Mutations in an antibody Fv against UPF0235 protein EAL2_c07290

Target, UPF0235 protein EAL2_c07290 from Eubacteriales: MDFMEKYIAELESSGRVSLKIKVTPKMSKTEFKKELSDGTLKLNIKSAPEKGKGNKEIMGYLAALFSVSESCITILTGETSPQKTVIIRKN

Starting antibody: VH: QVQLVQSGAEVKKPGASVKVSCKGSGYIFTFYLIHWVRQAPGQRLEWIGEIDPADGKTKYNQKFKGRVTLTVDISASTAYMELSSLRSEDTAVYYCARSRRTPMFFIWGQGTLVTVSS VL: DVVMTQSPLSLPVTPGEPASISCRSSQSLLSSDGNQFFNWYLQKPGQSPQLLIYGAPWEFSGVPDRFSGSGSGTDFTLKISRVEAEDVGVYYCMQVLHSPLTFGQGTKVEIK

Here is the predicted structure of the unmutated complex.
Amino acid sequence: MDFMEKYIAELESSGRVSLKIKVTPKMSKTEFKKELSDGTLKLNIKSAPEKGKGNKEIMGYLAALFSVSESCITILTGETSPQKTVIIRKN
Amino acid sequence: QVQLVQSGAEVKKPGASVKVSCKGSGYIFTFYLIHWVRQAPGQRLEWIGEIDPADGKTKYNQKFKGRVTLTVDISASTAYMELSSLRSEDTAVYYCARSRRTPMFFIWGQGTLVTVSS
Amino acid sequence: DVVMTQSPLSLPVTPGEPASISCRSSQSLLSSDGNQFFNWYLQKPGQSPQLLIYGAPWEFSGVPDRFSGSGSGTDFTLKISRVEAEDVGVYYCMQVLHSPLTFGQGTKVEIK
């Protein structure tokens, strides 16, 4: 979990953060597993790979983890792809 | 490694004051709130209050009305809790914990036993 | 103050069996933006509390898969699908929406 600290700190310091995420569906729990050497964050989610379900789960998880409302979170690229770029902004 | 390290155990008499320290390391101290929580023997966890190191603003549990003061020393990355007019029922382990705006206490100090006995 | 009520307060378990702990809040913990201001902690003997569940369903990183959280508003549940010896300790629910922040009484889980 300490690999996420720098992203949380960046949101606090600059008011925004960008996350590169690779999603693995149908897992037993929703959690970030690790950061790859290229900066990609591996995220396990519970949802099956169905349209919209995974994205809603990701939005709720990130909102709770970063202490923001879901309206602060935008999936910038990869809406229908396991590889996503997500932007989080403070109000 | 992110951690909070608290000062050592204290033994006090009724009517005295105690000041417990909580030093943060491995993160930017002013980006997170510091909360204080205590646990008397055999009792539930009890929230004392919080302080925002960035501006020194505090919120207190009214139960401790006028007896608790939370402060920070930003240059030392250290938070302090001072509890005055101690009573025997203040005997407890005192914890500090770090959070963002939503209190999610992932990082806790190791606890400081304060014993108040006559 | 918001009262957090746990049940049961004592839970003797046999290793390998499931366990369930409930927590009821005297006020809703659901915010208008959909966030739930509710956490579960485990305090193992002689240790500081450790976060298990936040925001009602979200399992904290490194917490074993056998732990799961559910519930909304005023009623919340922590489940352990197969209790292990390392799971003994006191489980606390906590509300973090209303000041002062308040914990439940604790549920002591122990091997029988």

The heavy chain meets the target helix spanning Glu5 to Ser13. The light chain covers the target's helical stretch from Glu57 to Leu65 and reaches its loop residues, including Met1, Lys29, Lys46 and Ser69. Numbering is sequential along each chain.

Nothing here is measured: structures and outcomes alike are computed. Each mutant is compared with the parent sequence, the best design up to that point.

Mutant 1. Heavy-chain Y32H replaces a tyrosine that hydrogen-bonds to target Glu5. Would it be a gain or a loss for binding? Prediction: a loss. The mutant's placement on the target is too uncertain to assign new contacts. Histidine may be too short to reach the glutamate, but that is a guess.

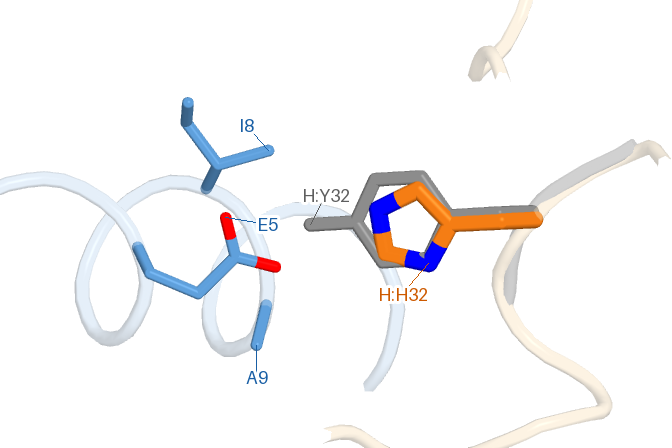
Heavy-chain Y32H laid onto the parent's pose, with the old side chain gray, the new one orange, and target Glu5, Ile8 and Ala9 blue. Only one of the repeated predictions is pictured each time, with dashes for its possible hydrogen bonds; the text goes by what most predictions agree on, which may be fewer bonds.

Mutant 2. Heavy-chain T102F replaces a threonine that only grazes target Ser67. What is the call: keep, cut or indifferent? Prediction: keep; binding improves. Phe102 rests against Ser67 and hydrogen-bonds to it through its own backbone, although light-chain Tyr54 leaves target Leu65. The larger ring probably fits this loop more snugly. T102F joins the parent sequence.

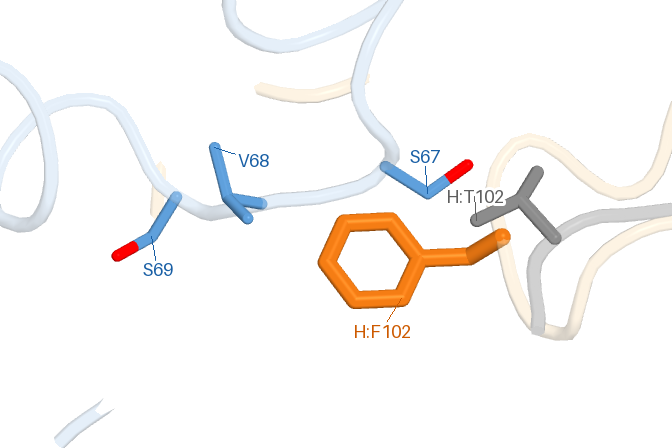
Heavy-chain T102F with target Ser67, Val68 and Ser69.

Mutant 3. Light-chain F60Y adds a hydroxyl to a ring that now just brushes target Lys29. Is binding diminished? Prediction: no, it is greatly enhanced. Tyr60 touches Lys29 just as lightly, so the contacts do not explain the gain. F60Y is carried forward.

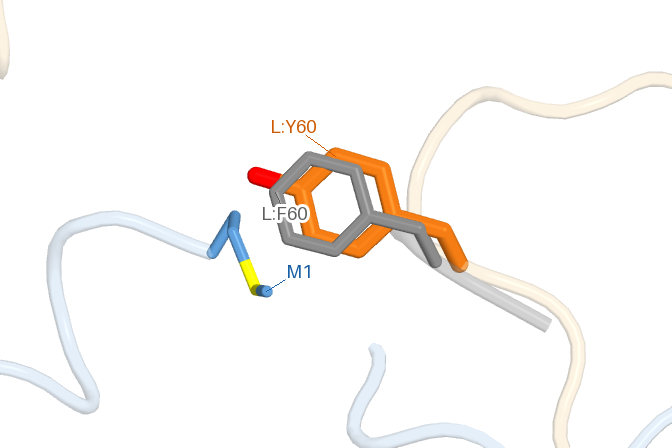
Light-chain F60Y with target Met1.

Mutant 4. Heavy-chain R101M replaces an arginine that forms a salt bridge with target Glu12. Would the complex be more or less stable? Prediction: much less stable. Met101 finds no lasting contact, and heavy-chain Met104 leaves target Ala64. Heavy-chain Arg100 gains a hydrogen bond to target Ser67, but this seems a poor substitute for the lost charge pair and packing.

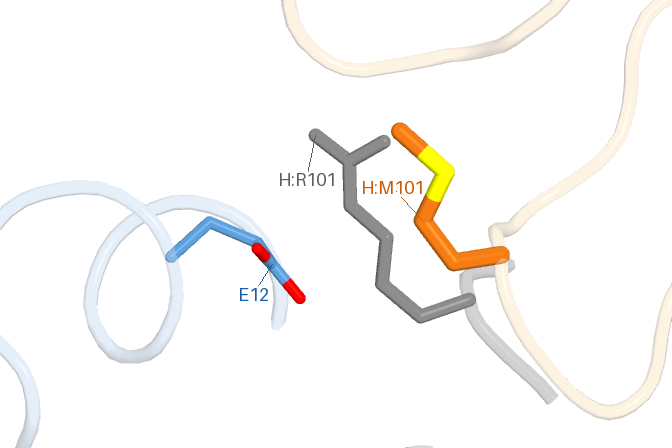
Heavy-chain R101M with target Glu12.

Mutant 5. Light-chain V96G removes a CDR-L3 side chain that has no consistent contact with the target. Does binding get worse or better? Prediction: better, most likely. Gly96 makes no lasting contact either, and heavy-chain Arg100 stops resting on target Ser67. Neither fact explains the gain, which may arise indirectly through loop shape. V96G joins the parent sequence.

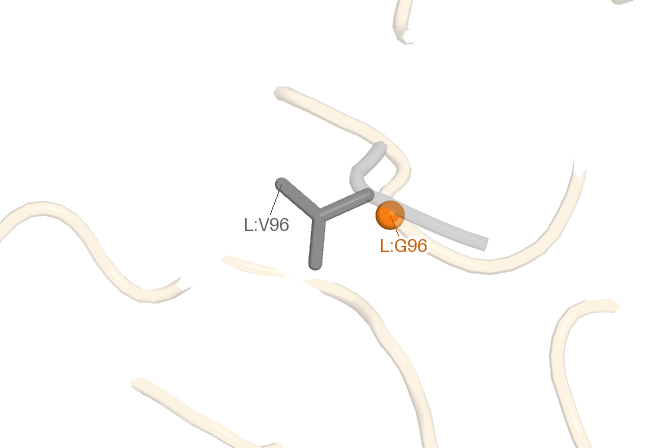
Light-chain V96G, with no target residue near enough to draw.

Mutant 6. Heavy-chain R100T replaces an arginine that lies against target Ile8 and hydrogen-bonds to the backbone of target Phe66. Is that a gain or a loss for binding? Prediction: a loss. Thr100 bonds to target Ser67 instead, and light-chain Asp33 loses its hydrogen bond to target Ser69. Threonine is probably too short to span both of arginine's partners.

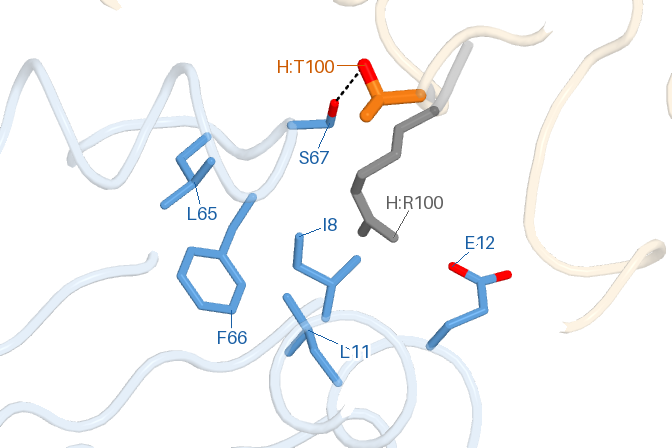
Heavy-chain R100T with target Ile8, Phe66 and Ser67.

Mutant 7. Light-chain W58Y shrinks a ring seated against target Thr30, Glu57, Gly60 and Tyr61. Keep, cut or indifferent? Prediction: cut; binding worsens. Tyr58 trades Glu57 for target Ala64 and hydrogen-bonds to the Tyr61 backbone, while light-chain Asn35 loses its bond to target Val68. Tryptophan's broad face may better cover the flat patch that Gly60 leaves on the helix.

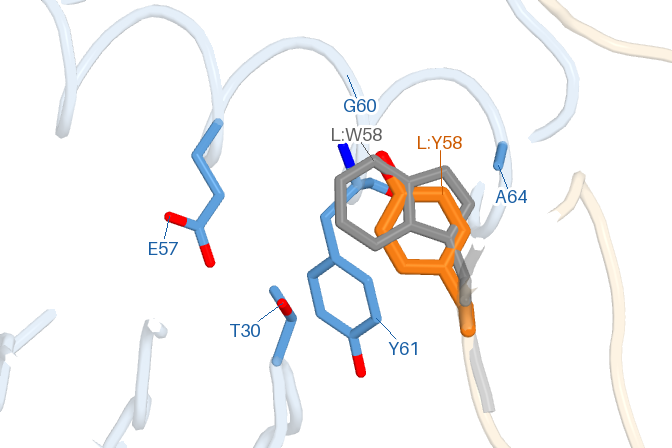
Light-chain W58Y with target Thr30, Glu57, Gly60, Tyr61 and Ala64.

Mutant 8. Light-chain N35V removes an amide that hydrogen-bonds to the backbone of target Val68. Is binding diminished? Prediction: no, it is about the same. Val35 nestles against target Ala63 and Ala64, and light-chain Asp33 gains a backbone-to-backbone hydrogen bond with target Glu70. These contacts plausibly offset the lost bond. The parent sequence keeps Asn35.

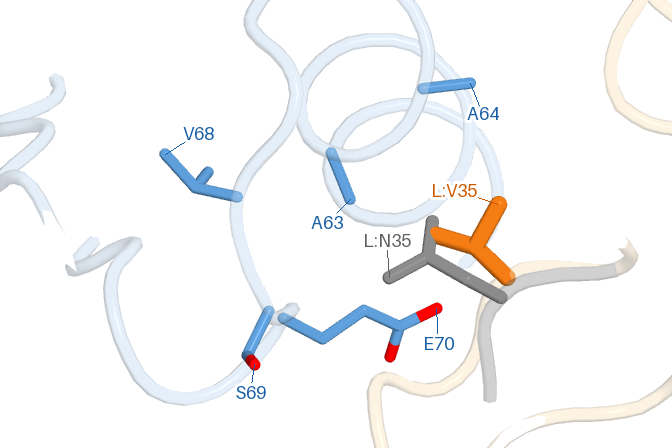
Light-chain N35V with target Ala63, Ala64, Val68 and Glu70.

Mutant 9. Heavy-chain R100K puts lysine where arginine links target Ile8 and the Phe66 backbone. Would the complex be more or less stable? Prediction: less stable. Lys100 touches both residues but makes no hydrogen bond, and light-chain Asp33 again loses its bond to target Ser69. Positive charge alone seems insufficient without arginine's several hydrogen-bond donors.

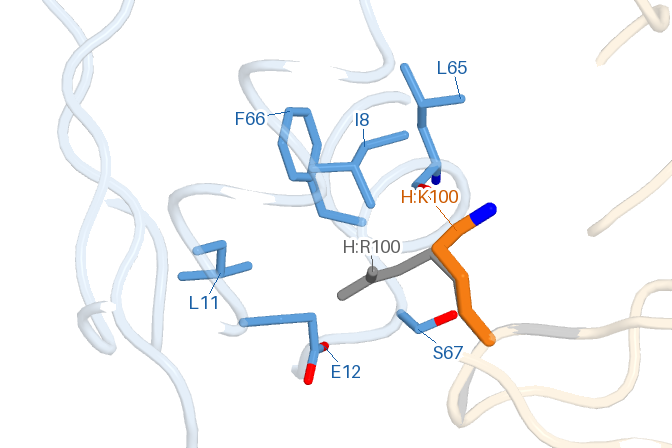
Heavy-chain R100K with target Ile8, Glu12 and Phe66.

Mutant 10. Light-chain E59W replaces a glutamate that leans on target Lys29 and forms a salt bridge with target Lys46. Does binding get worse or better? Prediction: most likely neither. Trp59 lies across target Lys29, Thr30 and Lys46. Light-chain Ser61 gains a hydrogen bond to the target's Met1 backbone, and light-chain Asp65 gains packing against target Ser28 but loses its salt bridge to Lys29. Broader contact may balance the lost charge pairs. Glu59 stays.

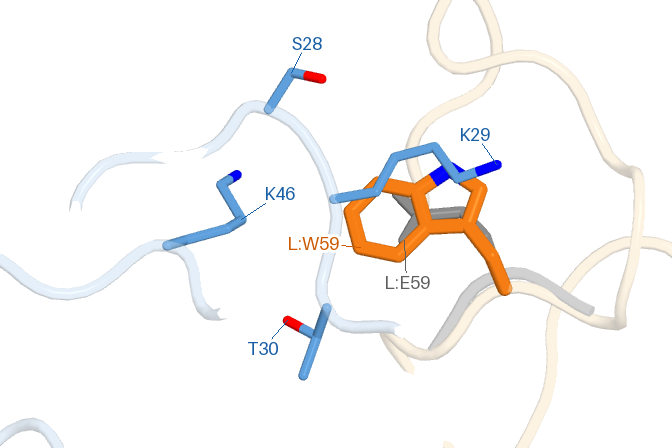
Light-chain E59W with target Ser28, Lys29, Thr30 and Lys46.

Mutant 11. Heavy-chain F102M replaces a phenylalanine that covers target Ser67 and Val68 and bonds to Ser67 through its own backbone. Would it be a gain or a loss for binding? Prediction: a loss. Met102 keeps both Ser67 contacts but exchanges Val68 for target Ala64, and light-chain Asp33 loses its bond to target Ser69. A flexible side chain probably braces this loop less well than a ring.

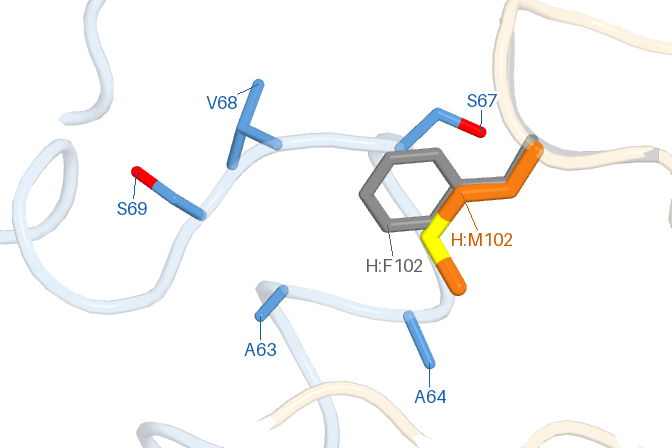
Heavy-chain F102M with target Ala64, Ser67, Val68 and Ser69.

Mutant 12. Heavy-chain F102R swaps that same ring, on target Ser67 and Val68, for a charged side chain. Keep, cut or indifferent? Prediction: cut; binding worsens sharply. Arg102 touches Ser67 and hydrogen-bonds to the Val68 backbone, but its own backbone no longer bonds to Ser67. Light-chain Asp33 and Asn35 also lose their bonds to target Ser69 and Val68, suggesting that arginine disturbs a network shared by both chains.

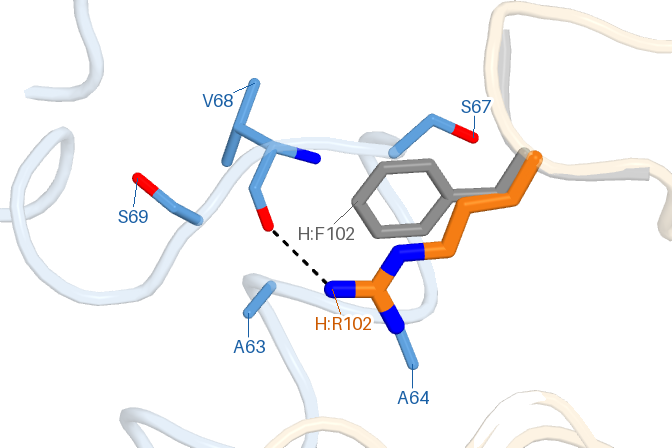
Heavy-chain F102R with target Ala64, Ser67, Val68 and Ser69.

Mutant 13. Heavy-chain R98F replaces an arginine that forms a salt bridge with target Glu5. Is binding diminished? Prediction: yes, greatly. Phe98 has no lasting target contact, and heavy-chain Arg100 pairs with Glu5 instead. Also in the heavy chain, Phe31 shifts from target Ser13 to Ile8, Phe102 shifts from target Val68 to Ala64, and Met104 leaves Ala64. The original salt bridge probably holds this chain in register.

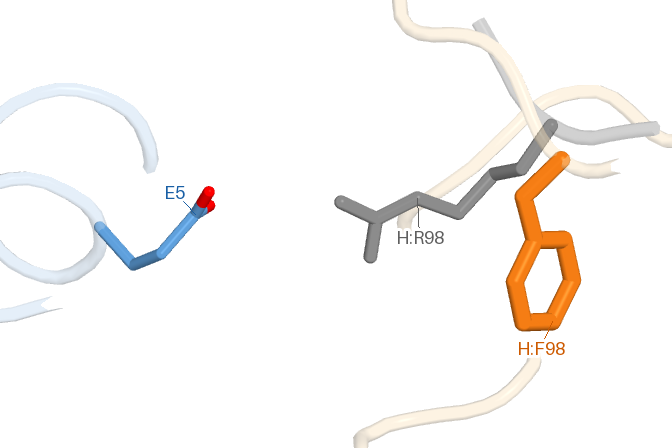
Heavy-chain R98F with target Glu5.

Mutant 14. Heavy-chain R100P puts proline in place of the arginine bridging target Ile8 and Phe66. Does binding get worse or better? Prediction: worse, most likely. Pro100 merely skims target Ser67. Heavy-chain Met104 leaves target Ala64, light-chain Asp33 loses its bond to target Ser69, and light-chain Glu59 switches its salt bridge from target Lys46 to Lys29. As with threonine and lysine, the missing bond to Phe66 is a likely contributor.

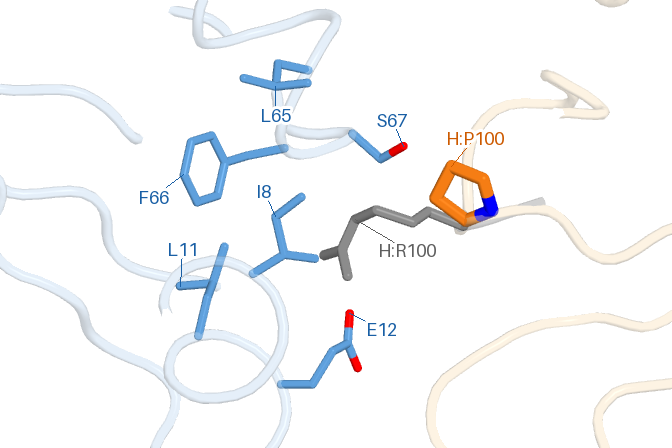
Heavy-chain R100P with target Ile8, Phe66 and Ser67.

Mutant 15. Light-chain S61G removes a side chain resting on target Met1. Is that a gain or a loss for binding? Prediction: a loss. Gly61 hardly reaches Met1. The reduced contact, perhaps together with a looser CDR-L2, may account for the result.

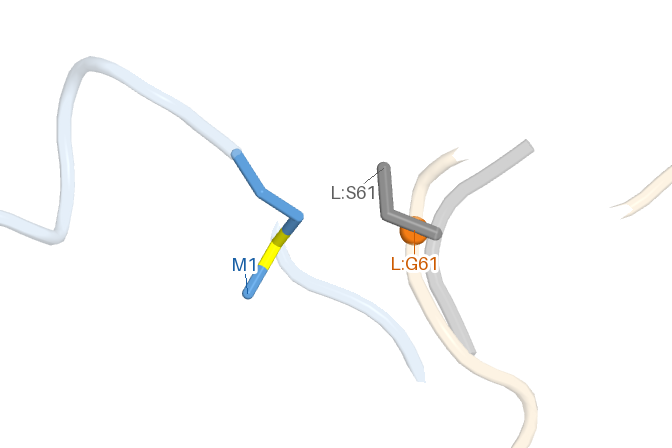
Light-chain S61G with target Met1.

Mutant 16. Light-chain E59Y replaces the glutamate that touches target Lys29 and pairs with target Lys46. Keep, cut or indifferent? Prediction: cut; binding worsens greatly. Tyr59 retains only the Lys29 contact. It apparently gives up the salt bridge without the wider packing that tryptophan offers in exchange.

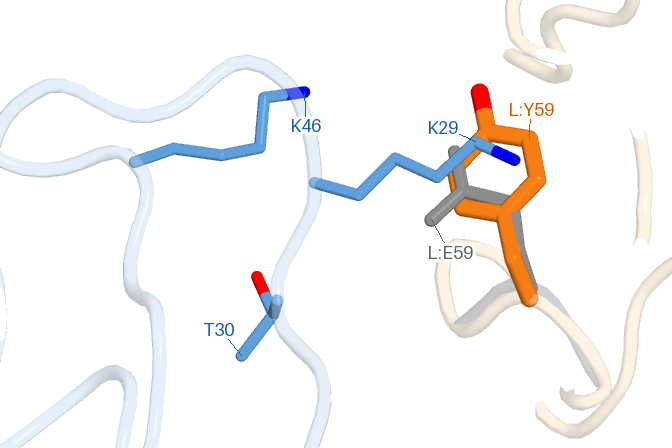
Light-chain E59Y with target Lys29, Thr30 and Lys46.

The best design carries heavy-chain T102F with light-chain F60Y and V96G. It has a confidently modelled interface and is predicted to bind far better than the starting antibody.

Final sequence: VH: QVQLVQSGAEVKKPGASVKVSCKGSGYIFTFYLIHWVRQAPGQRLEWIGEIDPADGKTKYNQKFKGRVTLTVDISASTAYMELSSLRSEDTAVYYCARSRRFPMFFIWGQGTLVTVSS VL: DVVMTQSPLSLPVTPGEPASISCRSSQSLLSSDGNQFFNWYLQKPGQSPQLLIYGAPWEYSGVPDRFSGSGSGTDFTLKISRVEAEDVGVYYCMQGLHSPLTFGQGTKVEIK

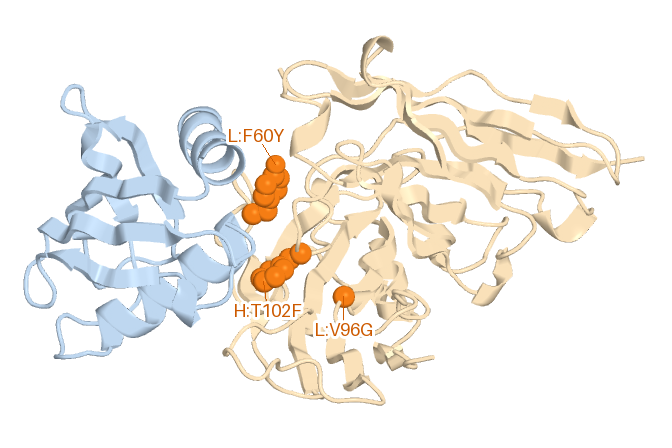
The final complex, with the target pale blue, the antibody pale orange and the mutated side chains as orange spheres.

What does this target want? In the heavy chain, the predictions favor Tyr32 and Arg98 as partners for target Glu5, Arg100 to span target Ile8 and the Phe66 backbone, and an aromatic Phe102 against the target's Ser67–Val68 loop. They also strongly favor arginine over methionine at heavy-chain position 101, although its salt bridge to target Glu12 is not among the final model's contacts.

In the light chain, they favor a broad Trp58 over the target helix, Ser61 beside target Met1 and, for reasons the contacts leave open, Tyr60 and Gly96. Light-chain position 35 accepts asparagine or valine, and position 59 accepts glutamate or tryptophan, both of which reach target Lys46.

The predictions argue most strongly against hydrophobic replacements for heavy-chain Arg98 and Arg101, arginine at heavy-chain position 102, and tyrosine at light-chain position 59. Even conservative swaps, such as heavy-chain R100K and light-chain W58Y, are expected to weaken binding.